The binder covers a largely nonpolar surface on RNA pyrophosphohydrolase from Alphaproteobacteria. A strand, nearby loops and short stretches of helix present aromatic and aliphatic side chains there, with polar and charged groups alongside. All the structures and binding effects that follow come from calculation rather than experiment.

The target's sequence is: MTDSTSLPYRPCAGVMLLNADGHVFVGRRPDRGDGDAEGRGKWWQMPQGGIDKGEAPEDAARRELWEETGVREVTFLAQTEDWLVYDLPPELVGVAWKGKYRGQKQMWFAARFEGPESDIDLRPRPDHKAEFDAWRWVPMAELPSLVVPFKQAVYTAVVDAFSHLVSK

The starting design, a three-helix minibinder of 76 residues, is: IPLAEMSPPQRVAELMRRSFQAMYRMLDRVARAAGEGNRERVRNRHTRRLERDFDSPDGSFEYAMRRFYDALVAAQ

Folding the sequences together gives this model.
């Protein structure tokens, strides 16, 4: 049995990208053709990905945003004060992420989109598969209802951290 | 500690822990419903699928966990 207390957390960065209306960018994850007859294979998420070794969390957030959406013209407004951390259950230690991590830690950034919508380009980048097959802007309050259940805790915390950045 | 009194990082950690626990309780229910002689076989079927999805070149953590969850819901 692997002793998870000796394993690191997988570091990740995410971006809440806000437009002029205070709506949030979400991308739709492609369904791999799992054959869910009820069409339950579609879900939305904000841009996010792993932080490379030696990379600052904000730099990772900019890189992941560009890799997944083509967006570069942004002003970073805020970040979460601390890592949002969770442990893997014992059953997944040694299984998930090739057994390298005890859980995940995430830093989230709020950024304002400064460019035209024509900057948004979901086509794959060199050495990066397309992460999303569609995109849209949604009100911040809708985010927790758009994601798979096990992401709801993080997204609720991110909305709570950044809700002060938009007018109602 | 009530969730409302936790800090945001503490609340995330606790809710994620509860989500994982609920998922494995669902696996246990599905395995028990298969009958005494089938519990281990059914449990292994679901966990081996999860392991295979984690090893897939196209798989991600979110993809593998989504498939595991959906399969358990369908089996209840």
């Amino acid at each position: 049995m692997t002793d998870s207390t000796s394993l690191p957390y997988r570091p990740c960065a995410g971006v809440m990208l806000l437009n002029a209306d205070g709506h949030v960018f979400v991308g739709r994850r492609p369904d791999r053709g799992d054959g869910d007859a009820e069409g339950r294979g579609k879900w939305w998420q904000m841009p996010q990905g792993g932080i490379d070794k030696g990379e600052a969390p904000e730099d990772a957030a900019r890189r992941e945003l560009w890799e997944e959406t083509g967006v570069r013209e942004v002003t970073f407004l805020a970040q979460t004060e601390d890592w949002l951390v969770y442990d893997l259950p014992p059953e997944l230690v040694g299984v998930a992420w090739k057994g390298k991590y005890r859980g995940q830690k995430q830093m989230w950034f709020a950024a304002r989109f400064e460019g035209p919508e024509s900057d948004i380009d979901l086509r794959p980048r060199p050495d990066h598969k397309a992460e999303f097959d569609a995109w849209r802007w949604v009100p911040m309050a809708e985010l927790p209802s758009l994601v798979v259940p096990f992401k709801q805790a993080v997204y609720t915390a991110v909305v709570d951290a950044f809700s002060h950045l938009v007018s109602k | 500690i009530p969730l409302a009194e936790m800090s945001p990082p503490q609340r995330v950690a606790e809710l994620m822990r509860r989500s994982f626990q609920a998922m494995y309780r669902m696996l246990d229910r599905v395995a028990r419903a298969a009958g005494e002689g089938n519990r281990e076989r059914v449990r292994n079927r679901h966990t081996r699928r999860l392991e295979r999805d984690f090893d897939s070149p196209d798989g991600s953590f979110e993809y593998a966990m989504r498939r595991f969850y959906d399969a358990l819901v369908a089996a209840q």

What does M16Y/F20V do in the binder's first helix, where M16 lies against target Y86, F150 and A153, and F20 against target Y86 and P89? The step is computed to be unfavorable. Y16 trades target A153 for V154 and hydrogen-bonds to the F150 backbone, while V20 keeps only P89. Binder E62 also loses its salt bridge to target K151. Valine may be too short to cover this patch, though either change could be responsible.

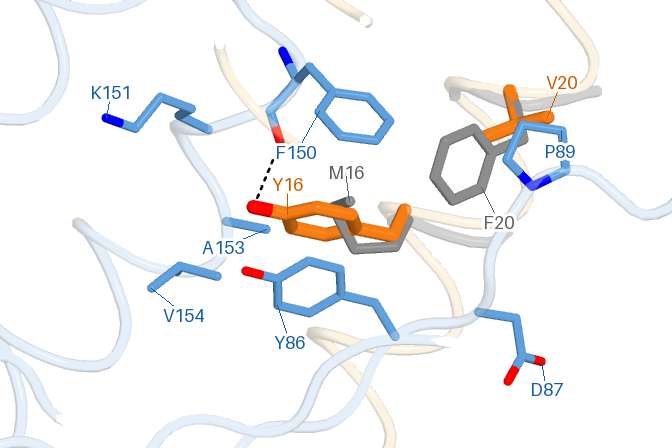
M16Y/F20V near target Y86, P89 and F150, with old side chains in gray, new ones in orange and target residues in blue. In every panel, a dashed line is a polar contact in that particular model; the text follows the consensus of the predictions, so the two can differ.

How about P9Q/F61W, given that P9 touches target L84 and F61, in the third helix, sits among target L88, A96 and W97? The pair is predicted to be tolerated, about level with the start, which remains the running best. Q9 meets target D82, and W61 contacts target Y86, W97, Q104 and F150, suggesting room for a larger aromatic ring.

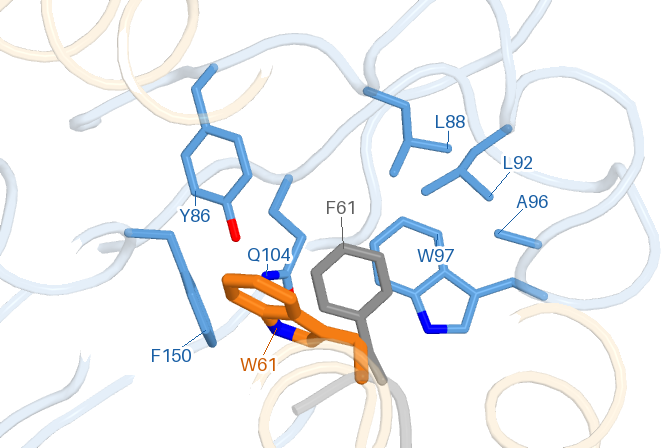
F61W with target Y86, W97, Q104 and F150.

What follows from F61P/E62T, which replaces that same phenylalanine along with the glutamate that touches target F150 and pairs with K151? The step is predicted to be severely damaging, and no reliable bound arrangement emerges. Proline removes the aromatic ring and threonine the charge, so two neighboring holds may fail together.

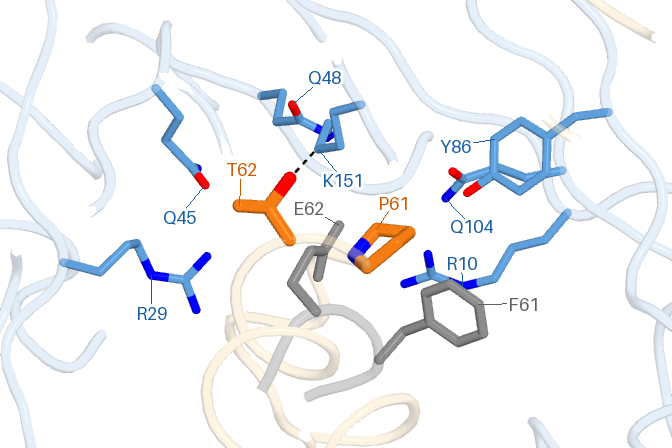
F61P/E62T with target Q48, Y86, Q104 and K151.

Where does F20L/F54E lead, when F20 rests on target Y86 and P89, and F54, in the second helix, on target L92, V95 and A96? It is computed to be strongly unfavorable, leaving the binder's placement uncertain. A carboxylate is probably costly against that nonpolar patch, although the leucine's share cannot be separated.

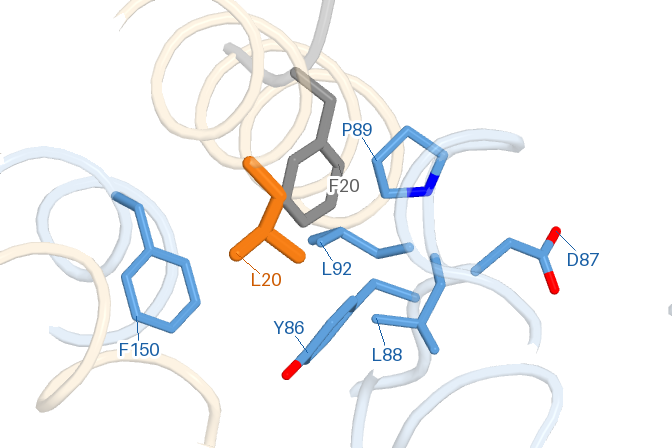
F20L with target Y86, P89 and L92.

Binder E51 only grazes target V95, while F61 nestles against target L88, A96 and W97, so what comes of E51F/F61N? This combination is predicted to be damaging. The binder shifts, and F51 lies on target A96 and W97, forming a backbone-to-backbone hydrogen bond with the latter. N61 finds no lasting partner, and binder F54 loses target L92 and A96. A ring on the second helix apparently does not make up for one taken from the third.

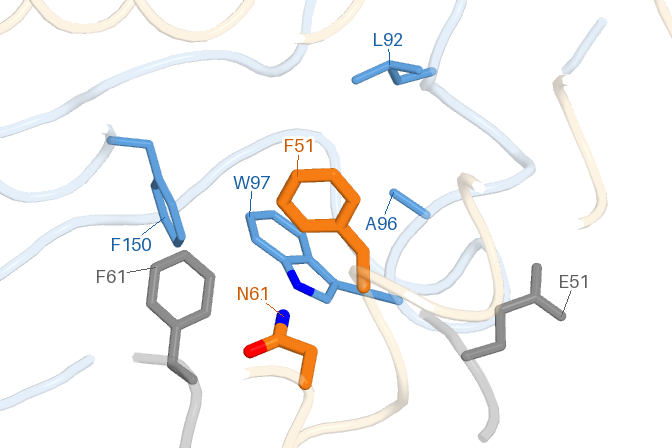
E51F/F61N with target A96 and W97, the old binder overlaid on the new pose.

What happens with V12S/E62N, where V12 touches target V154 and E62 pairs with target K151? The result is computed to be highly unfavorable, with no dependable model of the complex. Losing a nonpolar contact and a charge pair at once may be the cause.

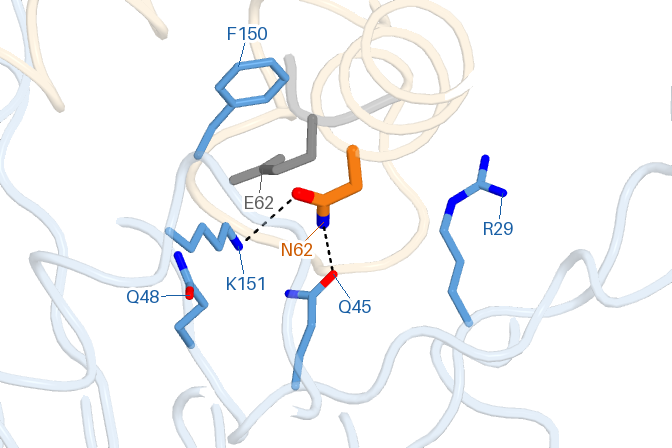
E62N with target Q48, F150 and K151.

Along the third helix, M65 meets target L92 and F150, and R66 meets target W43 and V148, so how does M65E/R66V fare? It is predicted to be very damaging, and the binder cannot be placed with confidence. Glutamate plausibly buries a charge among nonpolar groups, while the branched valine is a poor helix former.

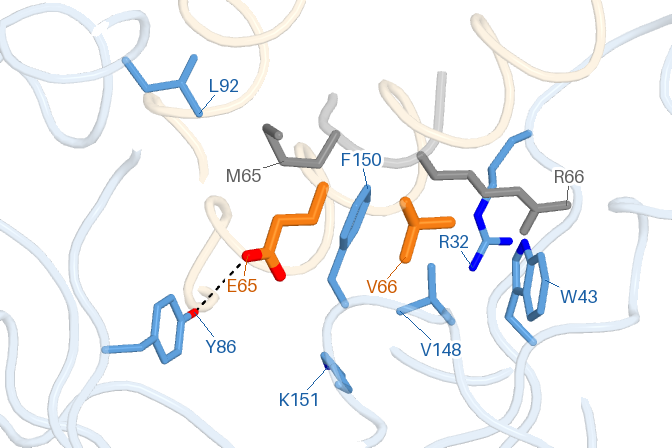
M65E/R66V with target W43, L92, V148 and F150.

What should we expect of G59I/A71R, at a loop position and a third-helix position that both lack a persistent target contact? The step is computed to be favorable, and both changes enter the running best. Neither new side chain steadily touches the target. Elsewhere, binder S19 and F20 gain target F150 and binder F61 gains target L92, while binder E62 and Y69 lose target F150 and P149, respectively. These contacts do not clearly explain the gain, which might reflect a stiffer loop or longer-range charge attraction.

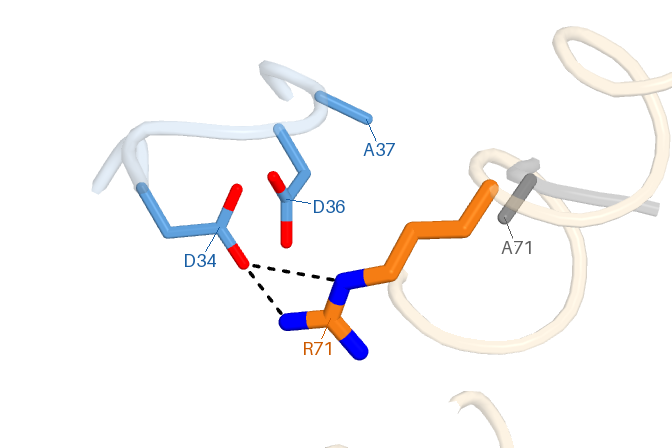
A71R with target D34, D36 and A37.

On this background, what does F20L/R71E do, with F20 against target Y86, P89 and F150, and R71 free of steady contact? It is predicted to be heavily damaging and yields no trustworthy pose. Glutamate might be repelled by the target's acidic loop around D34, and the loss of the ring may contribute.

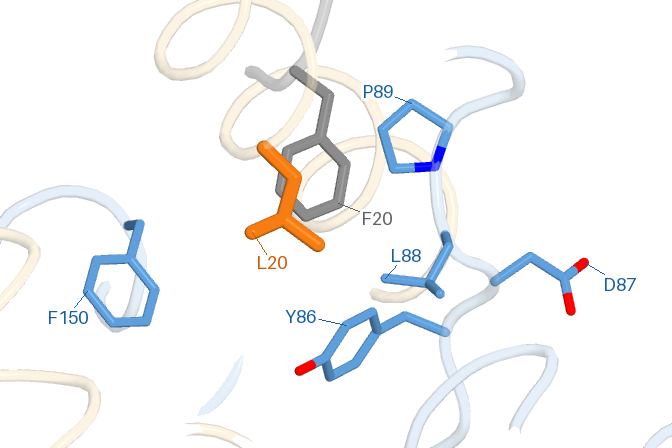
F20L with target Y86, P89 and F150.

And F20Y/D58Y, which adds a hydroxyl to that same ring and replaces a loop aspartate that touches target R32 and forms a salt bridge with K129? This pair is computed to be strongly unfavorable, with the binding geometry unresolved. Breaking the charge pair or burying the hydroxyl could each account for it.

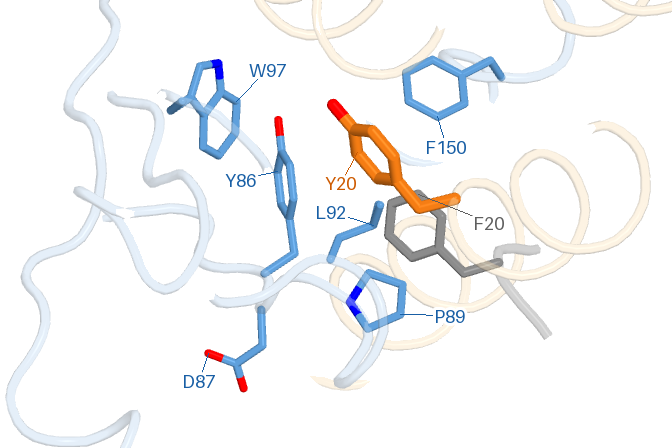
F20Y with target Y86, P89 and F150.

Binder L15 leans on target A153, and binder R67 forms a salt bridge with target D34, so what is the effect of L15A/R67Q? The step is predicted to be severely damaging, and no convincing complex results. One or both of these modest-looking contacts may help seat the binder.

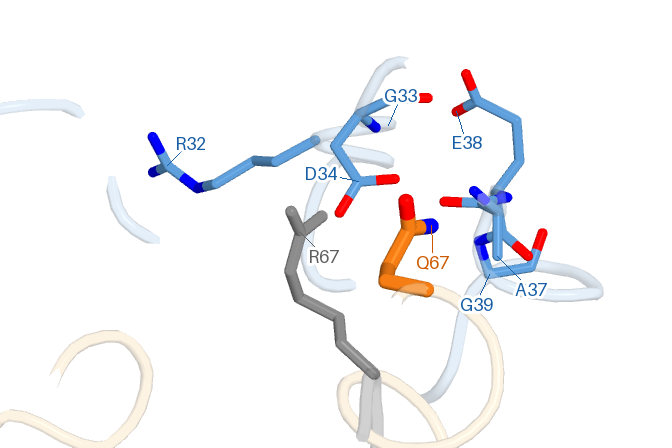
R67Q with target R32, D34 and E38, the variant overlaid on the earlier design's pose.

How does the design respond to M16L/R71V, where M16 lies on target Y86 and F150 and R71 has no regular partner? The response is computed to be highly unfavorable, without a well-defined bound position. Branched leucine may fit less well than flexible methionine, or valine may weaken the third helix while removing a useful charge.

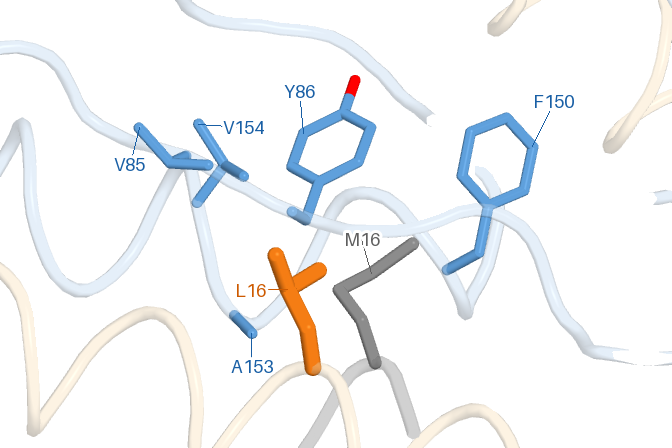
M16L with target Y86, F150 and A153.

What about S19F/D58A, involving the serine against target F150 and the aspartate paired with target K129? It is predicted to be very damaging, and no pose can be trusted. Phenylalanine could crowd a tight space, and alanine cannot keep the salt bridge.

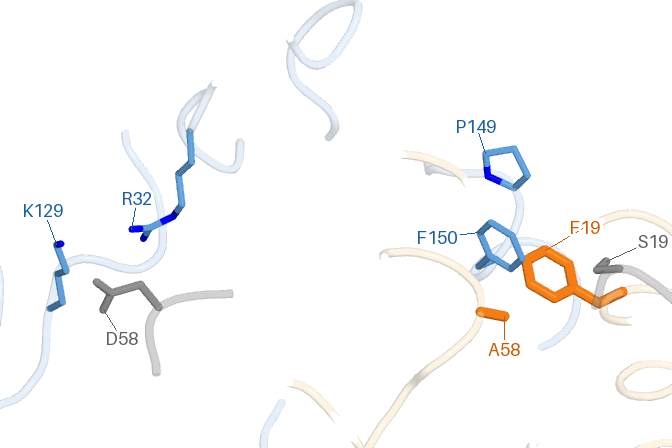
S19F/D58A with target K129 and F150, the variant overlaid on the earlier design's pose.

What if D58G/F61D removes that aspartate and puts one in place of the ring contacting target Y86, L88, L92, A96 and W97? The exchange is computed to be strongly unfavorable, with no reliable placement. It probably sacrifices a charge pair while forcing a carboxylate into a hydrophobic pocket.

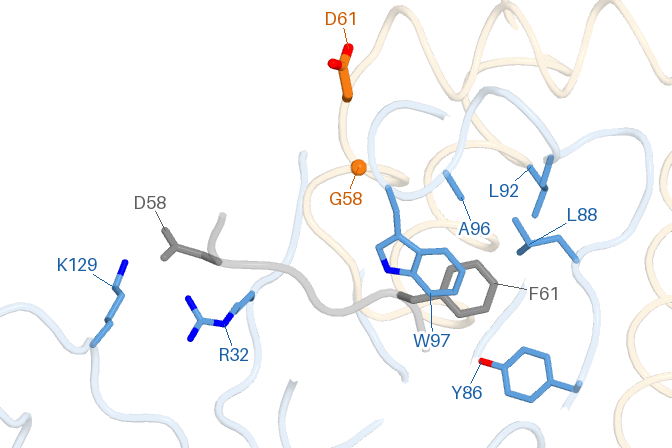
D58G/F61D with target L88, W97 and K129, the variant overlaid on the earlier design's pose.

Binder E62 now hydrogen-bonds to target Q104 and touches K151, while binder R66 lies along target W43 and V148, so what does E62D/R66Q bring? The step is predicted to be advantageous, and this design becomes the running best. D62 hydrogen-bonds to target Q48 and Q104, touches F150 and forms a salt bridge with K151. Q66 keeps target W43 and V148, which binder Y69 now reaches too, although some contacts lapse, including binder F20 with target F150. The shorter acid may fit this polar cluster better, but the credit belongs to the pair.

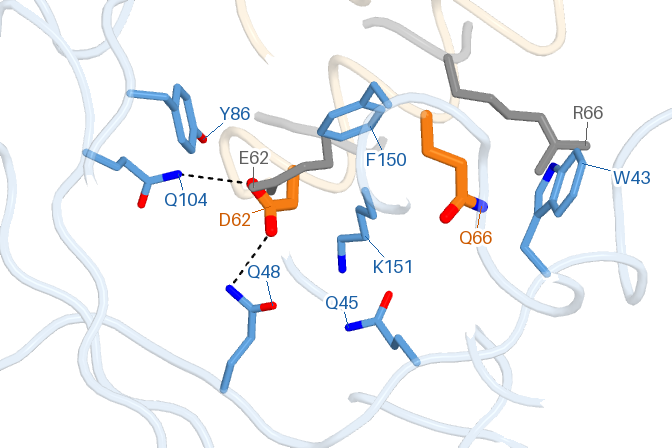
E62D/R66Q with target W43, Q48, Q104 and K151.

How does V12E/F20L compare, now that V12 touches target L84 and F20 touches target Y86 and P89? It is computed to be unfavorable and is not carried forward. E12 meets target A157, and L20 reaches target Y86, P89, L92 and F150. However, binder L15 and M16 both lose target A153, and binder Y24 loses target P89. Leucine can evidently be accommodated, so the cost may lie in the new charge or in how the first helix sits.

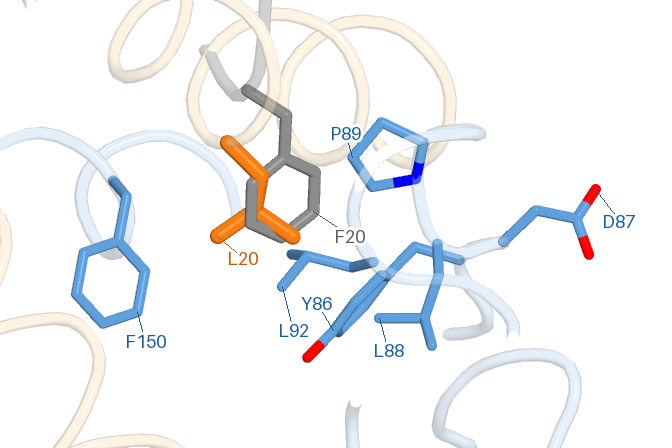
F20L with target Y86, P89, L92 and F150.

The best design overall carries G59I/E62D/R66Q/A71R, a combination predicted to be strongly advantageous over the start, and its interface is modelled with confidence.

Its sequence is: IPLAEMSPPQRVAELMRRSFQAMYRMLDRVARAAGEGNRERVRNRHTRRLERDFDSPDISFDYAMQRFYDRLVAAQ

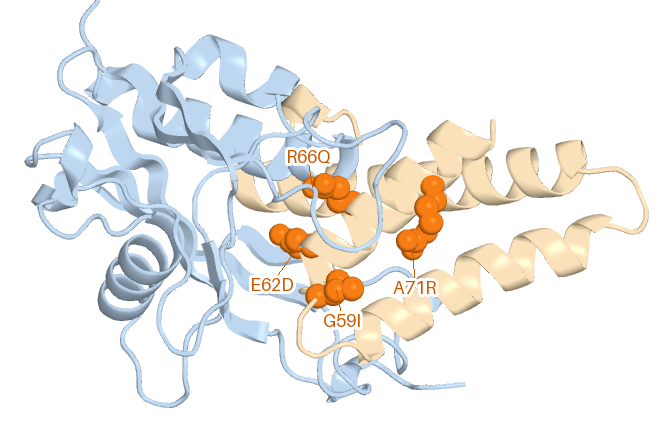
The whole final complex, with the target in pale blue, the binder in pale orange and side chains that differ from the start as orange spheres.

What, then, does this target want from a binder? The predictions favor a hydrophobic center, with binder M16 and F20 against target Y86, binder M16 and M65 against target F150, binder L15 on target A153, and binder F54 over target L92, V95 and A96. Binder position 61 appears to need an aromatic ring, with phenylalanine retained and tryptophan tolerated. Around that center they favor matched charges: binder D58 with target K129, binder R67 with target D34, and binder D62 with target K151 and the nearby glutamines. Neutral glutamine serves at binder position 66, and I59 with R71 helps without steady contact.

The predictions argue against putting acids on the nonpolar patches, removing the charged partners, or replacing the binder's M16 and F20. Because every step combines two changes, each preference for a single position remains an inference.